The target is a bacterial DUF3718 domain-containing protein.

Target sequence, possibly a single domain: MKVILFLVISGISNGSDEAFNYQLQKEYTDTKECVQASIIMRKVLRAEDNLQARETDVFAHCEISKEGLNAEEYSQESNKIRRLEKFYTTTKW

Starting nanobody, numbered sequentially along the chain: QVQLQESGGGLVQAGGSLRLSCAVSGITVSDAHMYWYRQAPGKQRELVAIIVDIDLEFYADSAKGRFTISRDNTKNTVYLQMDNLKPEDTAVYYCNARRGGRSYWGQGTQVTVSS

Predicted complex (target, then binder):
């Protein structure tokens, strides 16, 4: 099973006043690892707010691959991602 | 004093490979979050890859499957392996280290991919 962590880092460069939108990704085989990494990366990238940019936003989310899954399996795994995100966002780990 | 020095750029034909190096002094790369950016003439600088720890590396869509970021803690050096290079990869590539709320940049290395 494949799950993909999508990172989007956006903001406005203080030097150029140009908006930027960086989109990055990493593939995982374990949904828990993906969700844990997404929360870590959100914290890491938000903490680096002195990167000569303003109005920065960091989006990190795991999305399950549909390959090899039927619609019920995809829905169940997607719901698991949302539950894990909520759990790790509200619980120290 | 923190210094970052990129090397390994040059002229290469499309489909070729290059390995960029970023030699770091003044800080330990394992204590920093390391980034590769690139900037082509007349374009906005763009983020290419991030490495924040072993197994925490991320790639822009334009680099996915072709580029690999890595580090060697014993040499205090970060690498960007670039395979299957395309003319649109032509740019100055910059190494960036972020540690303790501070950001350090190298001077850049030119990569030119001819068709």
């Amino acid at each position: 099973m494949k799950v993909i962590l999508f990172l989007v880092i956006s903001g406005i460069s203080n030097g150029s006043d140009e908006a930027f939108n960086y989109q990055l990704q990493k593939e995982y085989t374990d949904t828990k690892e993906c969700v844990q990494a997404s929360i870590i990366m959100r914290k890491v990238l938000r903490a680096e707010d002195n990167l000569q940019a303003r109005e920065t936003d960091v989006f990190a989310h795991c999305e399950i691959s549909k390959e090899g899954l039927n619609a019920e399996e995809y829905s169940q795994e997607s719901n698991k991602i949302r539950r894990l995100e909520k759990f790790y966002t509200t619980t120290k780990w | 004093q923190v210094q970052l020095q990129e090397s390994g750029g040059g002229l290469v034909q499309a489909g070729g490979s290059l390995r960029l190096s970023c030699a770091v002094s003044g800080i330990t790369v394992s204590d920093a979050h390391m980034y590769w950016y690139r900037q082509a003439p007349g374009k906005q600088r763009e983020l290419v890859a991030i490495i924040v720890d072993i197994d925490l590396e991320f790639y822009a869509d334009s680099a996915k499957g072709r580029f690999t970021i890595s580090r060697d803690n014993t040499k205090n050096t970060v690498y960007l392996q670039m395979d299957n290079l395309k003319p649109e990869d032509t740019a100055v590539y910059y190494c960036n280290a972020r540690r303790g709320g501070r950001s350090y940049w190298g001077q850049g290395t030119q990569v030119t991919v001819s068709s």

All structures and changes in binding described here are predictions from a computational model, and none has been measured.

The first trial combines p.His33Ile in the nanobody's CDR1 with p.Arg98Met in CDR3, and ranks far worse than its parent, the starting design. His33 hydrogen-bonds to target Glu48 and lies against target Val44, while Arg98 forms a salt bridge with the same glutamate. The variant has no reliable bound arrangement, perhaps because the acid loses both partners to nonpolar side chains.

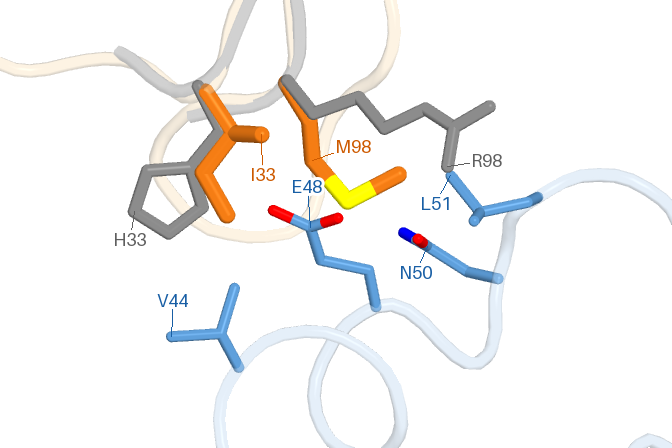
Substitutions p.His33Ile and p.Arg98Met overlaid on the parent's pose near target Val44 and Glu48, with old side chains gray, new ones orange and target residues blue. Each close-up shows one of several predicted models, with close polar atoms joined by dashes; the text goes by what most predictions agree on, which may be fewer bonds.

The CDR2 pair p.Glu57Tyr and p.Phe58Ile is predicted to be very harmful. In the parent, Glu57 pairs with target Lys26, and Phe58 covers a largely hydrophobic patch that includes target Leu5, Leu7, Leu24 and Met41. Removing the charge while reshaping its neighbor leaves the model unable to place the binder dependably, and either change could be responsible.

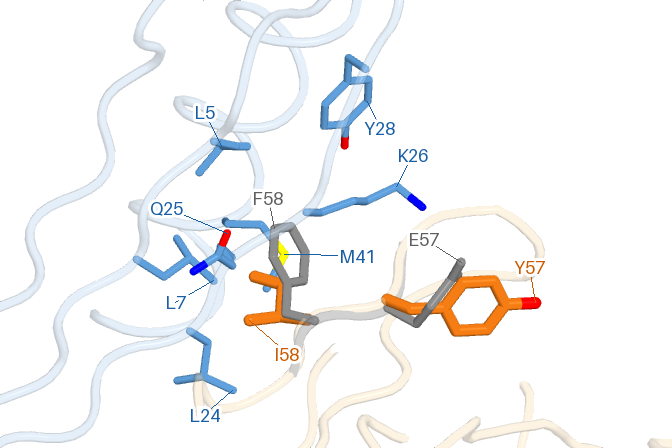
Substitutions p.Glu57Tyr and p.Phe58Ile overlaid on the parent's pose near target Leu24, Lys26 and Met41.

With p.Asp53Ser and p.Glu57Asp, both in CDR2, the design ranks better. Position 53 has no consistent contact with the target in either form, and Asp57 keeps the salt bridge to target Lys26. A shorter acid may hold that pairing with less flexibility, although the contacts do not show which substitution helps. This variant becomes the parent.

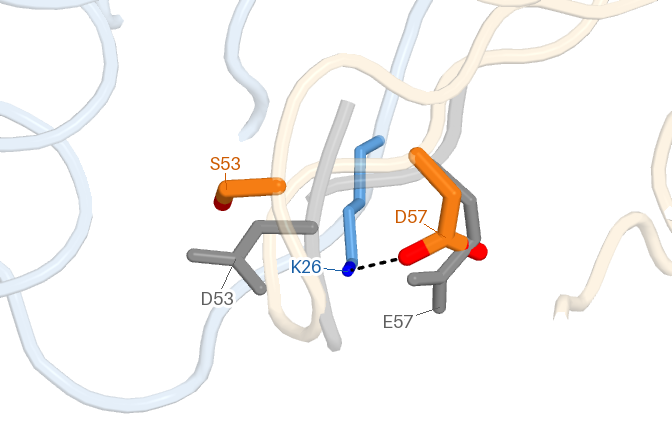
Substitutions p.Asp53Ser and p.Glu57Asp, shown with target Lys26.

Combining p.Tyr35Val in CDR1 with p.Phe58Met leaves the ranking about level. Tyr35 only grazes target Leu45 and Glu48 in this parent, and valine loses that slight contact. Flexible Met58 reaches the same target residues as phenylalanine, suggesting that the patch does not require an aromatic ring. The binder's Gly101 also gains a backbone hydrogen bond to target Glu48, but the parent stays.

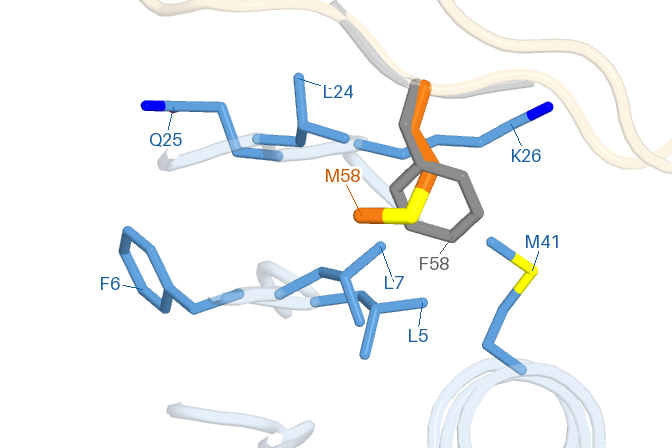
Substitution p.Phe58Met among target Leu5, Leu7, Leu24 and Met41.

At the same positions, p.Tyr35Leu and p.Phe58Leu rank far worse. No trustworthy complex emerges to replace Tyr35's light contact and Phe58's broad one. Since valine and methionine are tolerated here, hydrophobicity alone seems insufficient. Side-chain shape may matter, but the contacts do not explain the difference.

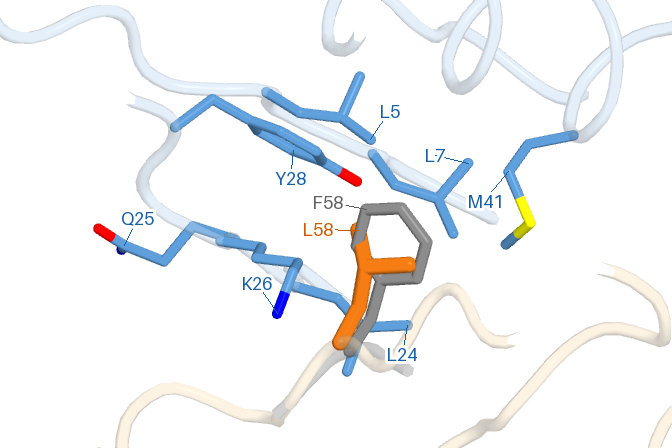
Substitution p.Phe58Leu beside target Leu7, Leu24 and Met41.

The model predicts substantial harm from p.Tyr35His together with p.Ser103Gly in CDR3. The binding mode becomes uncertain, even though Tyr35 only skims target Leu45 and Glu48, and Ser103 hardly reaches target Gln52. Such marginal contacts cannot account for the loss. Glycine might loosen CDR3, or histidine might fit poorly among its neighbors.

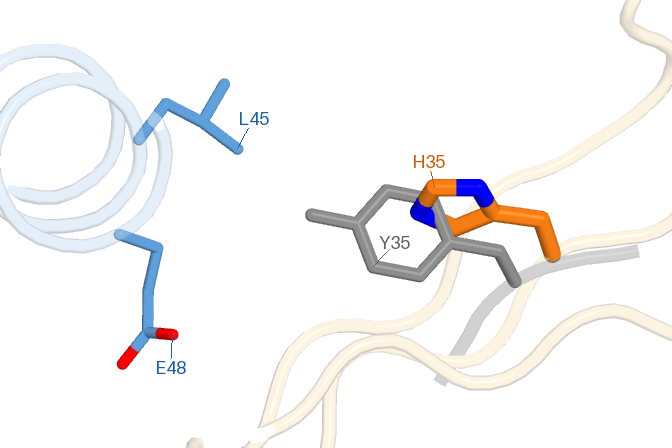
Substitution p.Tyr35His near target Leu45 and Glu48.

Substitutions p.Phe58Val and p.Ser103Ala are predicted to be helpful. Val58 gives up target Leu5 and Lys26 but still rests on Leu7, Leu24, Gln25 and Met41, and the binder's Asp57 now packs against the lysine. Ala103, like serine, only brushes target Gln52. Compact valine may let the neighboring charge pair settle closer, though its contribution is not separated from alanine's. Both substitutions pass into the new parent.

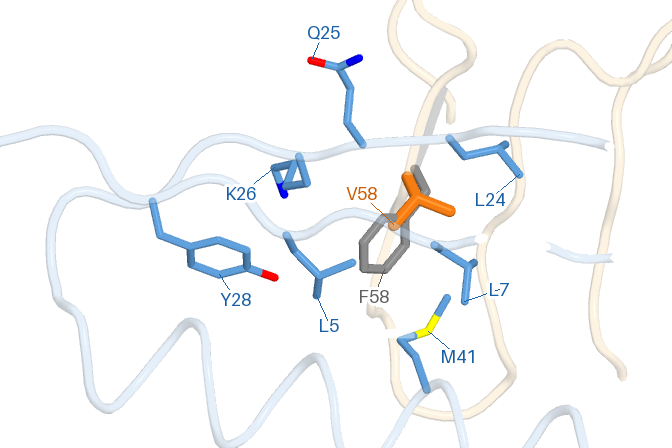
Substitution p.Phe58Val beside target Leu7, Leu24, Lys26 and Met41.

A variant carrying p.Tyr59Phe in CDR2 and p.Gly101Pro in CDR3 ranks much worse. Phe59 keeps the main-chain hydrogen bond to target Gln25 but loses tyrosine's packing on target Lys26, and the framework's Lys64 loses its own hydrogen bond to Gln25. Pro101 remains at the fringe of target Asp49 and Leu51. Proline may restrict a loop conformation that glycine allows, so the missing hydroxyl cannot simply be blamed.

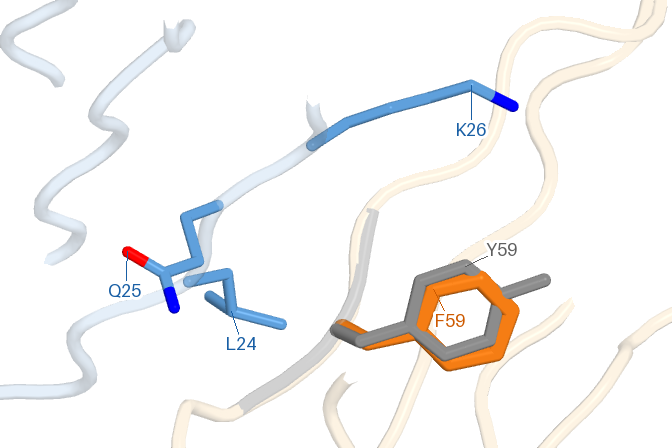
Substitution p.Tyr59Phe alongside target Leu24, Gln25 and Lys26.

Together, p.Ile50Leu in CDR2 and p.Arg98Leu are predicted to be harmless. Position 50 trades target Leu24 for Leu45. In this parent, Arg98 lies against target Glu48 and hydrogen-bonds to target Asn50, and leucine packs against both without the bond. New hydrogen bonds, from binder His33 to the backbone of target Val44 and between the backbones of binder Gly101 and target Leu51, may compensate. With no clear gain, the parent is retained.

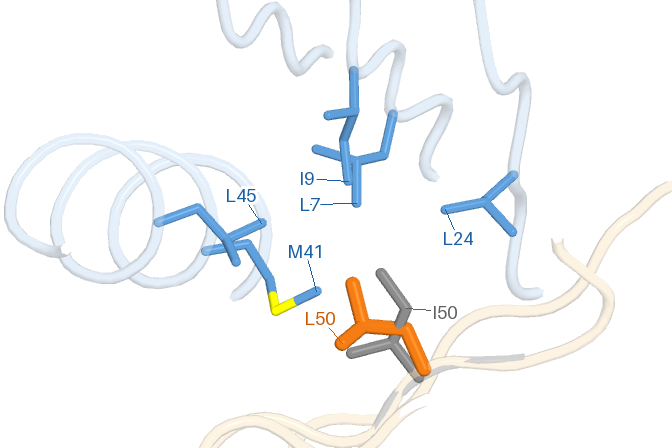
Substitution p.Ile50Leu with target Leu24, Met41 and Leu45.

The CDR2 substitutions p.Val52Ile and p.Leu56Pro rank far below the parent. Both positions face a target helix, Val52 meeting its Met41, Val44 and Leu45, and Leu56 its Ala37, Ile40 and Met41. The larger Ile52 loses Leu45, while Pro56 loses Ile40 and constrains the backbone. The likely cost is a poorer fit along this hydrophobic face.

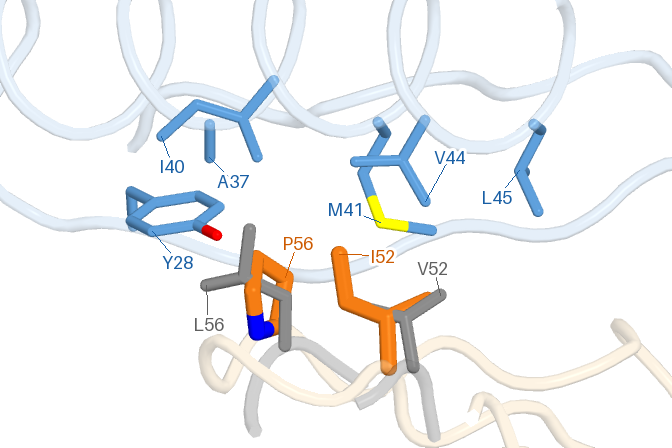
Substitutions p.Val52Ile and p.Leu56Pro facing target Ile40, Met41, Val44 and Leu45.

Little changes in the ranking with p.Tyr35Phe and p.Leu56Tyr. Tyr35 hydrogen-bonds to target Glu48 in the current parent, a bond that phenylalanine cannot make. Tyr56 preserves leucine's contacts with target Ala37, Ile40 and Met41, and the binder's Val58 picks up target Leu5. The helix apparently has room for a ring, but neither substitution is carried forward.

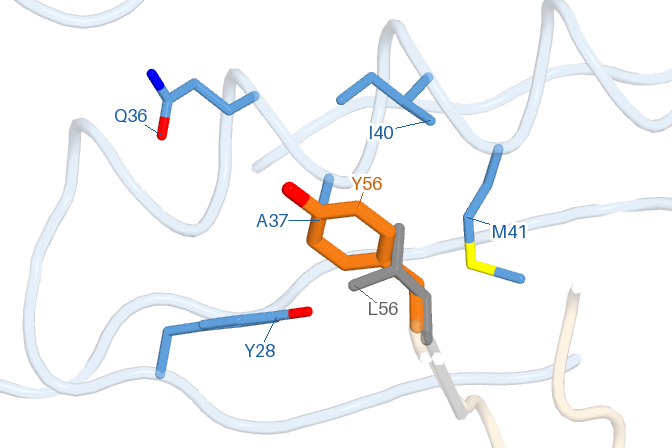
Substitution p.Leu56Tyr against target Ala37, Ile40 and Met41.

Pairing p.Asp57Asn with p.Arg98Ser is predicted to be severely harmful. Neutral Asn57 loses the salt bridge and most of its contact with target Lys26. Ser98 still hydrogen-bonds to target Asn50 but no longer lies against Glu48, and the binder shifts, bringing its Tyr35 onto Asn50. As with tyrosine at position 57, the result suggests that the acid matters, although a second substitution again clouds the comparison.

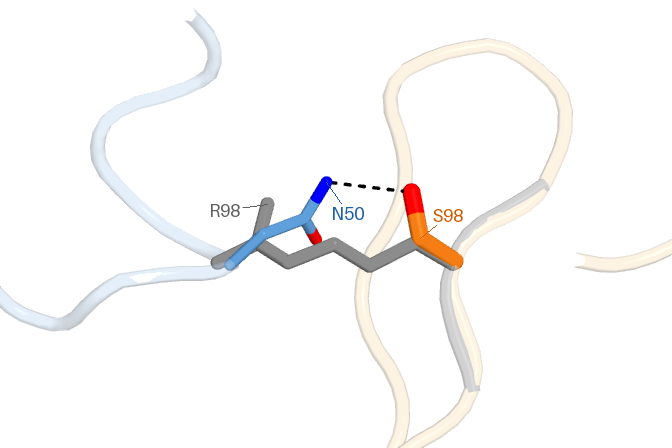
Substitution p.Arg98Ser near target Asn50, with the parent overlaid on the new pose.

The design ranks better with p.His33Asn and the CDR2 substitution p.Asp55Gly. In this parent, His33 only rests on target Val44, whereas Asn33 hydrogen-bonds to target Glu48. An amide is a natural donor for a carboxylate, which makes this a plausible source of the gain. Position 55 makes no lasting contact before or after, though glycine could ease the CDR2 turn. The variant takes over as parent.

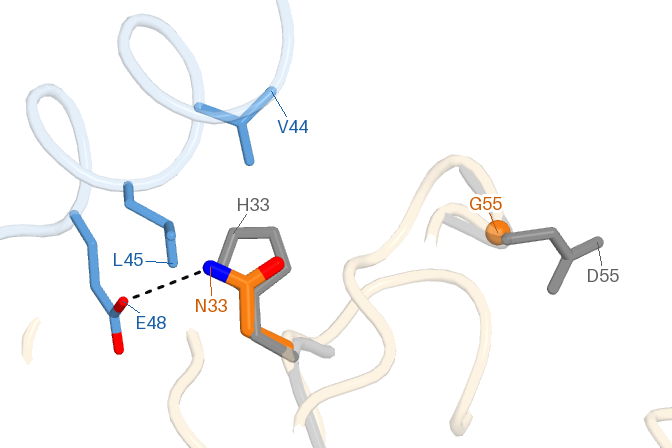
Substitutions p.His33Asn and p.Asp55Gly, shown with target Val44, Leu45 and Glu48.

The combination of p.Ile50Val and p.Gly101Ser ranks about the same. Shortening position 50 leaves only a glancing contact with target Leu24, while Ser101 settles against target Asp49, which glycine scarcely reaches. A small loss and a small gain may cancel, and the parent stands.

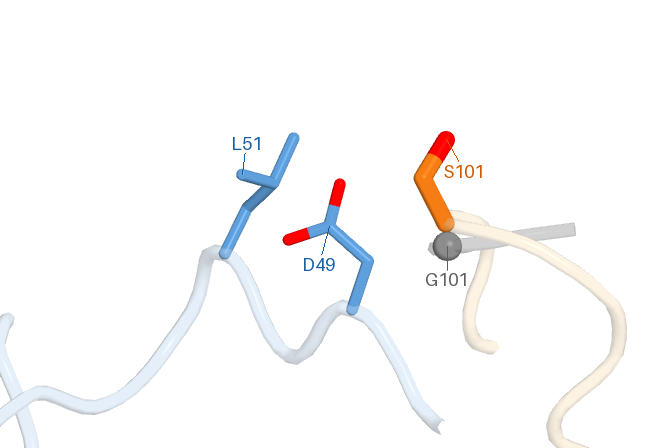
Substitution p.Gly101Ser near target Asp49 and Leu51.

Enlarging CDR3 side chains through p.Gly101His and p.Ala103Leu is predicted to be neutral. His101 packs against target Asp49 and hydrogen-bonds to it, and Leu103 lies against target Gln52, where the smaller residues make only faint contact. Added contacts on this polar loop may just repay the cost of displacing water. Neither substitution is kept.

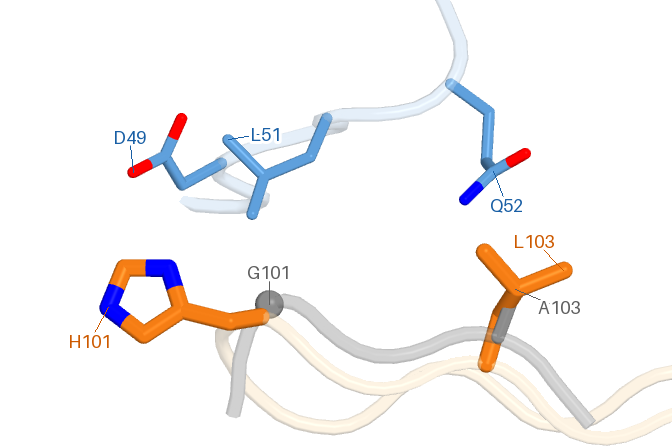
Substitutions p.Gly101His and p.Ala103Leu beside target Asp49, Leu51 and Gln52.

With p.Tyr35Arg and p.Leu56Gly, the design ranks worse. Arg35 exchanges tyrosine's hydrogen bond to target Glu48 for a salt bridge with target Asp49, and binder Ile50 gains target Leu45. Gly56, however, abandons target Ala37 and Ile40 and hardly meets Met41, while binder Asp57 stops packing against target Lys26. The new charge pair probably cannot make up for the uncovered helix.

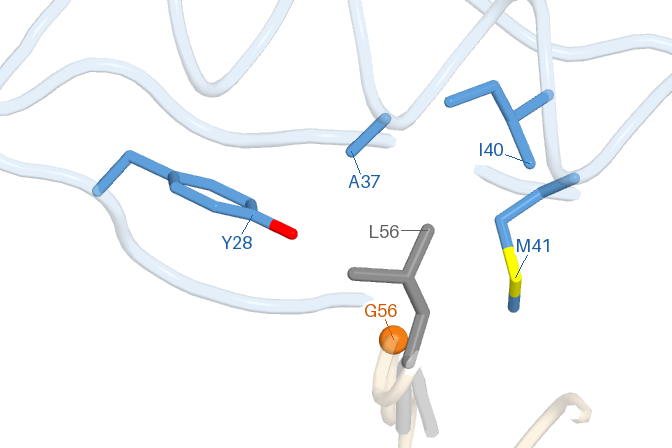
Substitution p.Leu56Gly opposite target Ala37, Ile40 and Met41.

Substitutions p.Tyr59Val and p.Arg98Leu are predicted to be harmless, and the parent remains. Val59 retains the main-chain bond to target Gln25, which needs no particular side chain, and Leu98 again packs against target Glu48 and Asn50 while giving up arginine's hydrogen bond. Binder Tyr35 loses its bond to Glu48, perhaps offset by a new backbone bond between framework Asp61 and target Gln23.

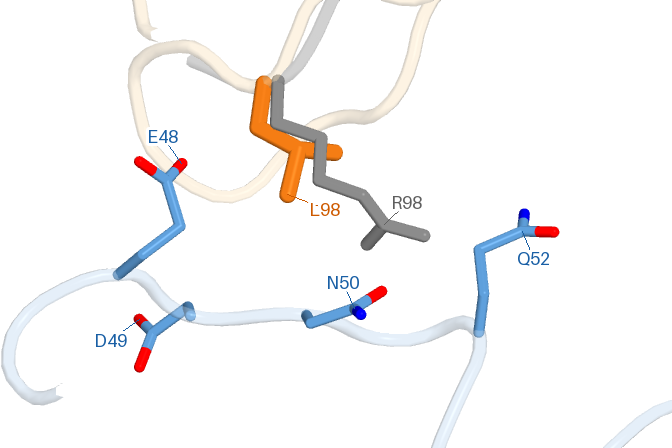
Substitution p.Arg98Leu near target Glu48 and Asn50.

The best design comes from the thirteenth trial and ranks far better than the start, with a confidently predicted interface. It carries p.His33Asn, p.Asp53Ser, p.Asp55Gly, p.Glu57Asp, p.Phe58Val and p.Ser103Ala.

Final sequence: QVQLQESGGGLVQAGGSLRLSCAVSGITVSDANMYWYRQAPGKQRELVAIIVSIGLDVYADSAKGRFTISRDNTKNTVYLQMDNLKPEDTAVYYCNARRGGRAYWGQGTQVTVSS

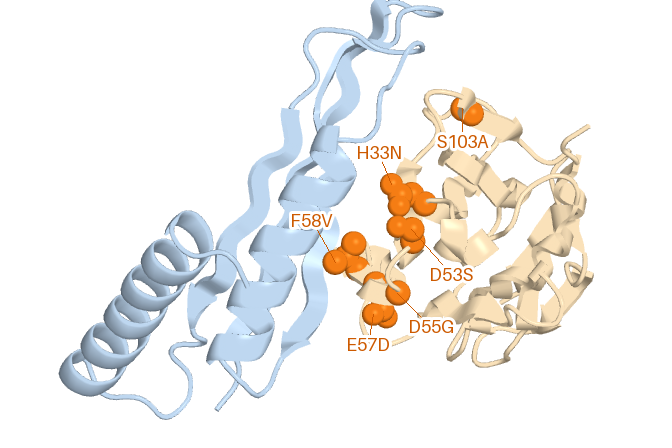
The whole final complex, with the target pale blue, the binder pale orange and side chains that differ from the start as orange spheres.

The predictions favor a binder that covers the target's hydrophobic helix and strand surfaces, with polar partners around them. Binder Val52, Ile54 and Leu56 cover the helix from Ala37 to Leu45, and position 56 suits a substantial side chain such as leucine or tyrosine. Binder Tyr37, Leu47 and Ile50 cover target Tyr22 and Leu24. Position 58 bridges target Leu24 and Met41, with valine in the best design and phenylalanine or methionine also workable. Variants with leucine or isoleucine there rank far worse, though each has a second substitution.

On the polar side, the predictions favor an acid at binder position 57 for target Lys26, and a hydrogen-bond donor such as Asn33 for target Glu48. Tyr35 adds a bond to that glutamate which appears dispensable. The backbone at position 59 pairs with target Gln25, supported by framework Asp61 and Lys64. At position 98, arginine or leucine lies against Glu48, so a positive charge seems optional.

The changes to avoid, all judged from paired substitutions, are neutralizing position 57, making positions 33 and 98 nonpolar together, putting glycine or proline at 56, and putting proline at 101. Extra CDR3 contacts with target Asp49 and Gln52 bring no predicted advantage.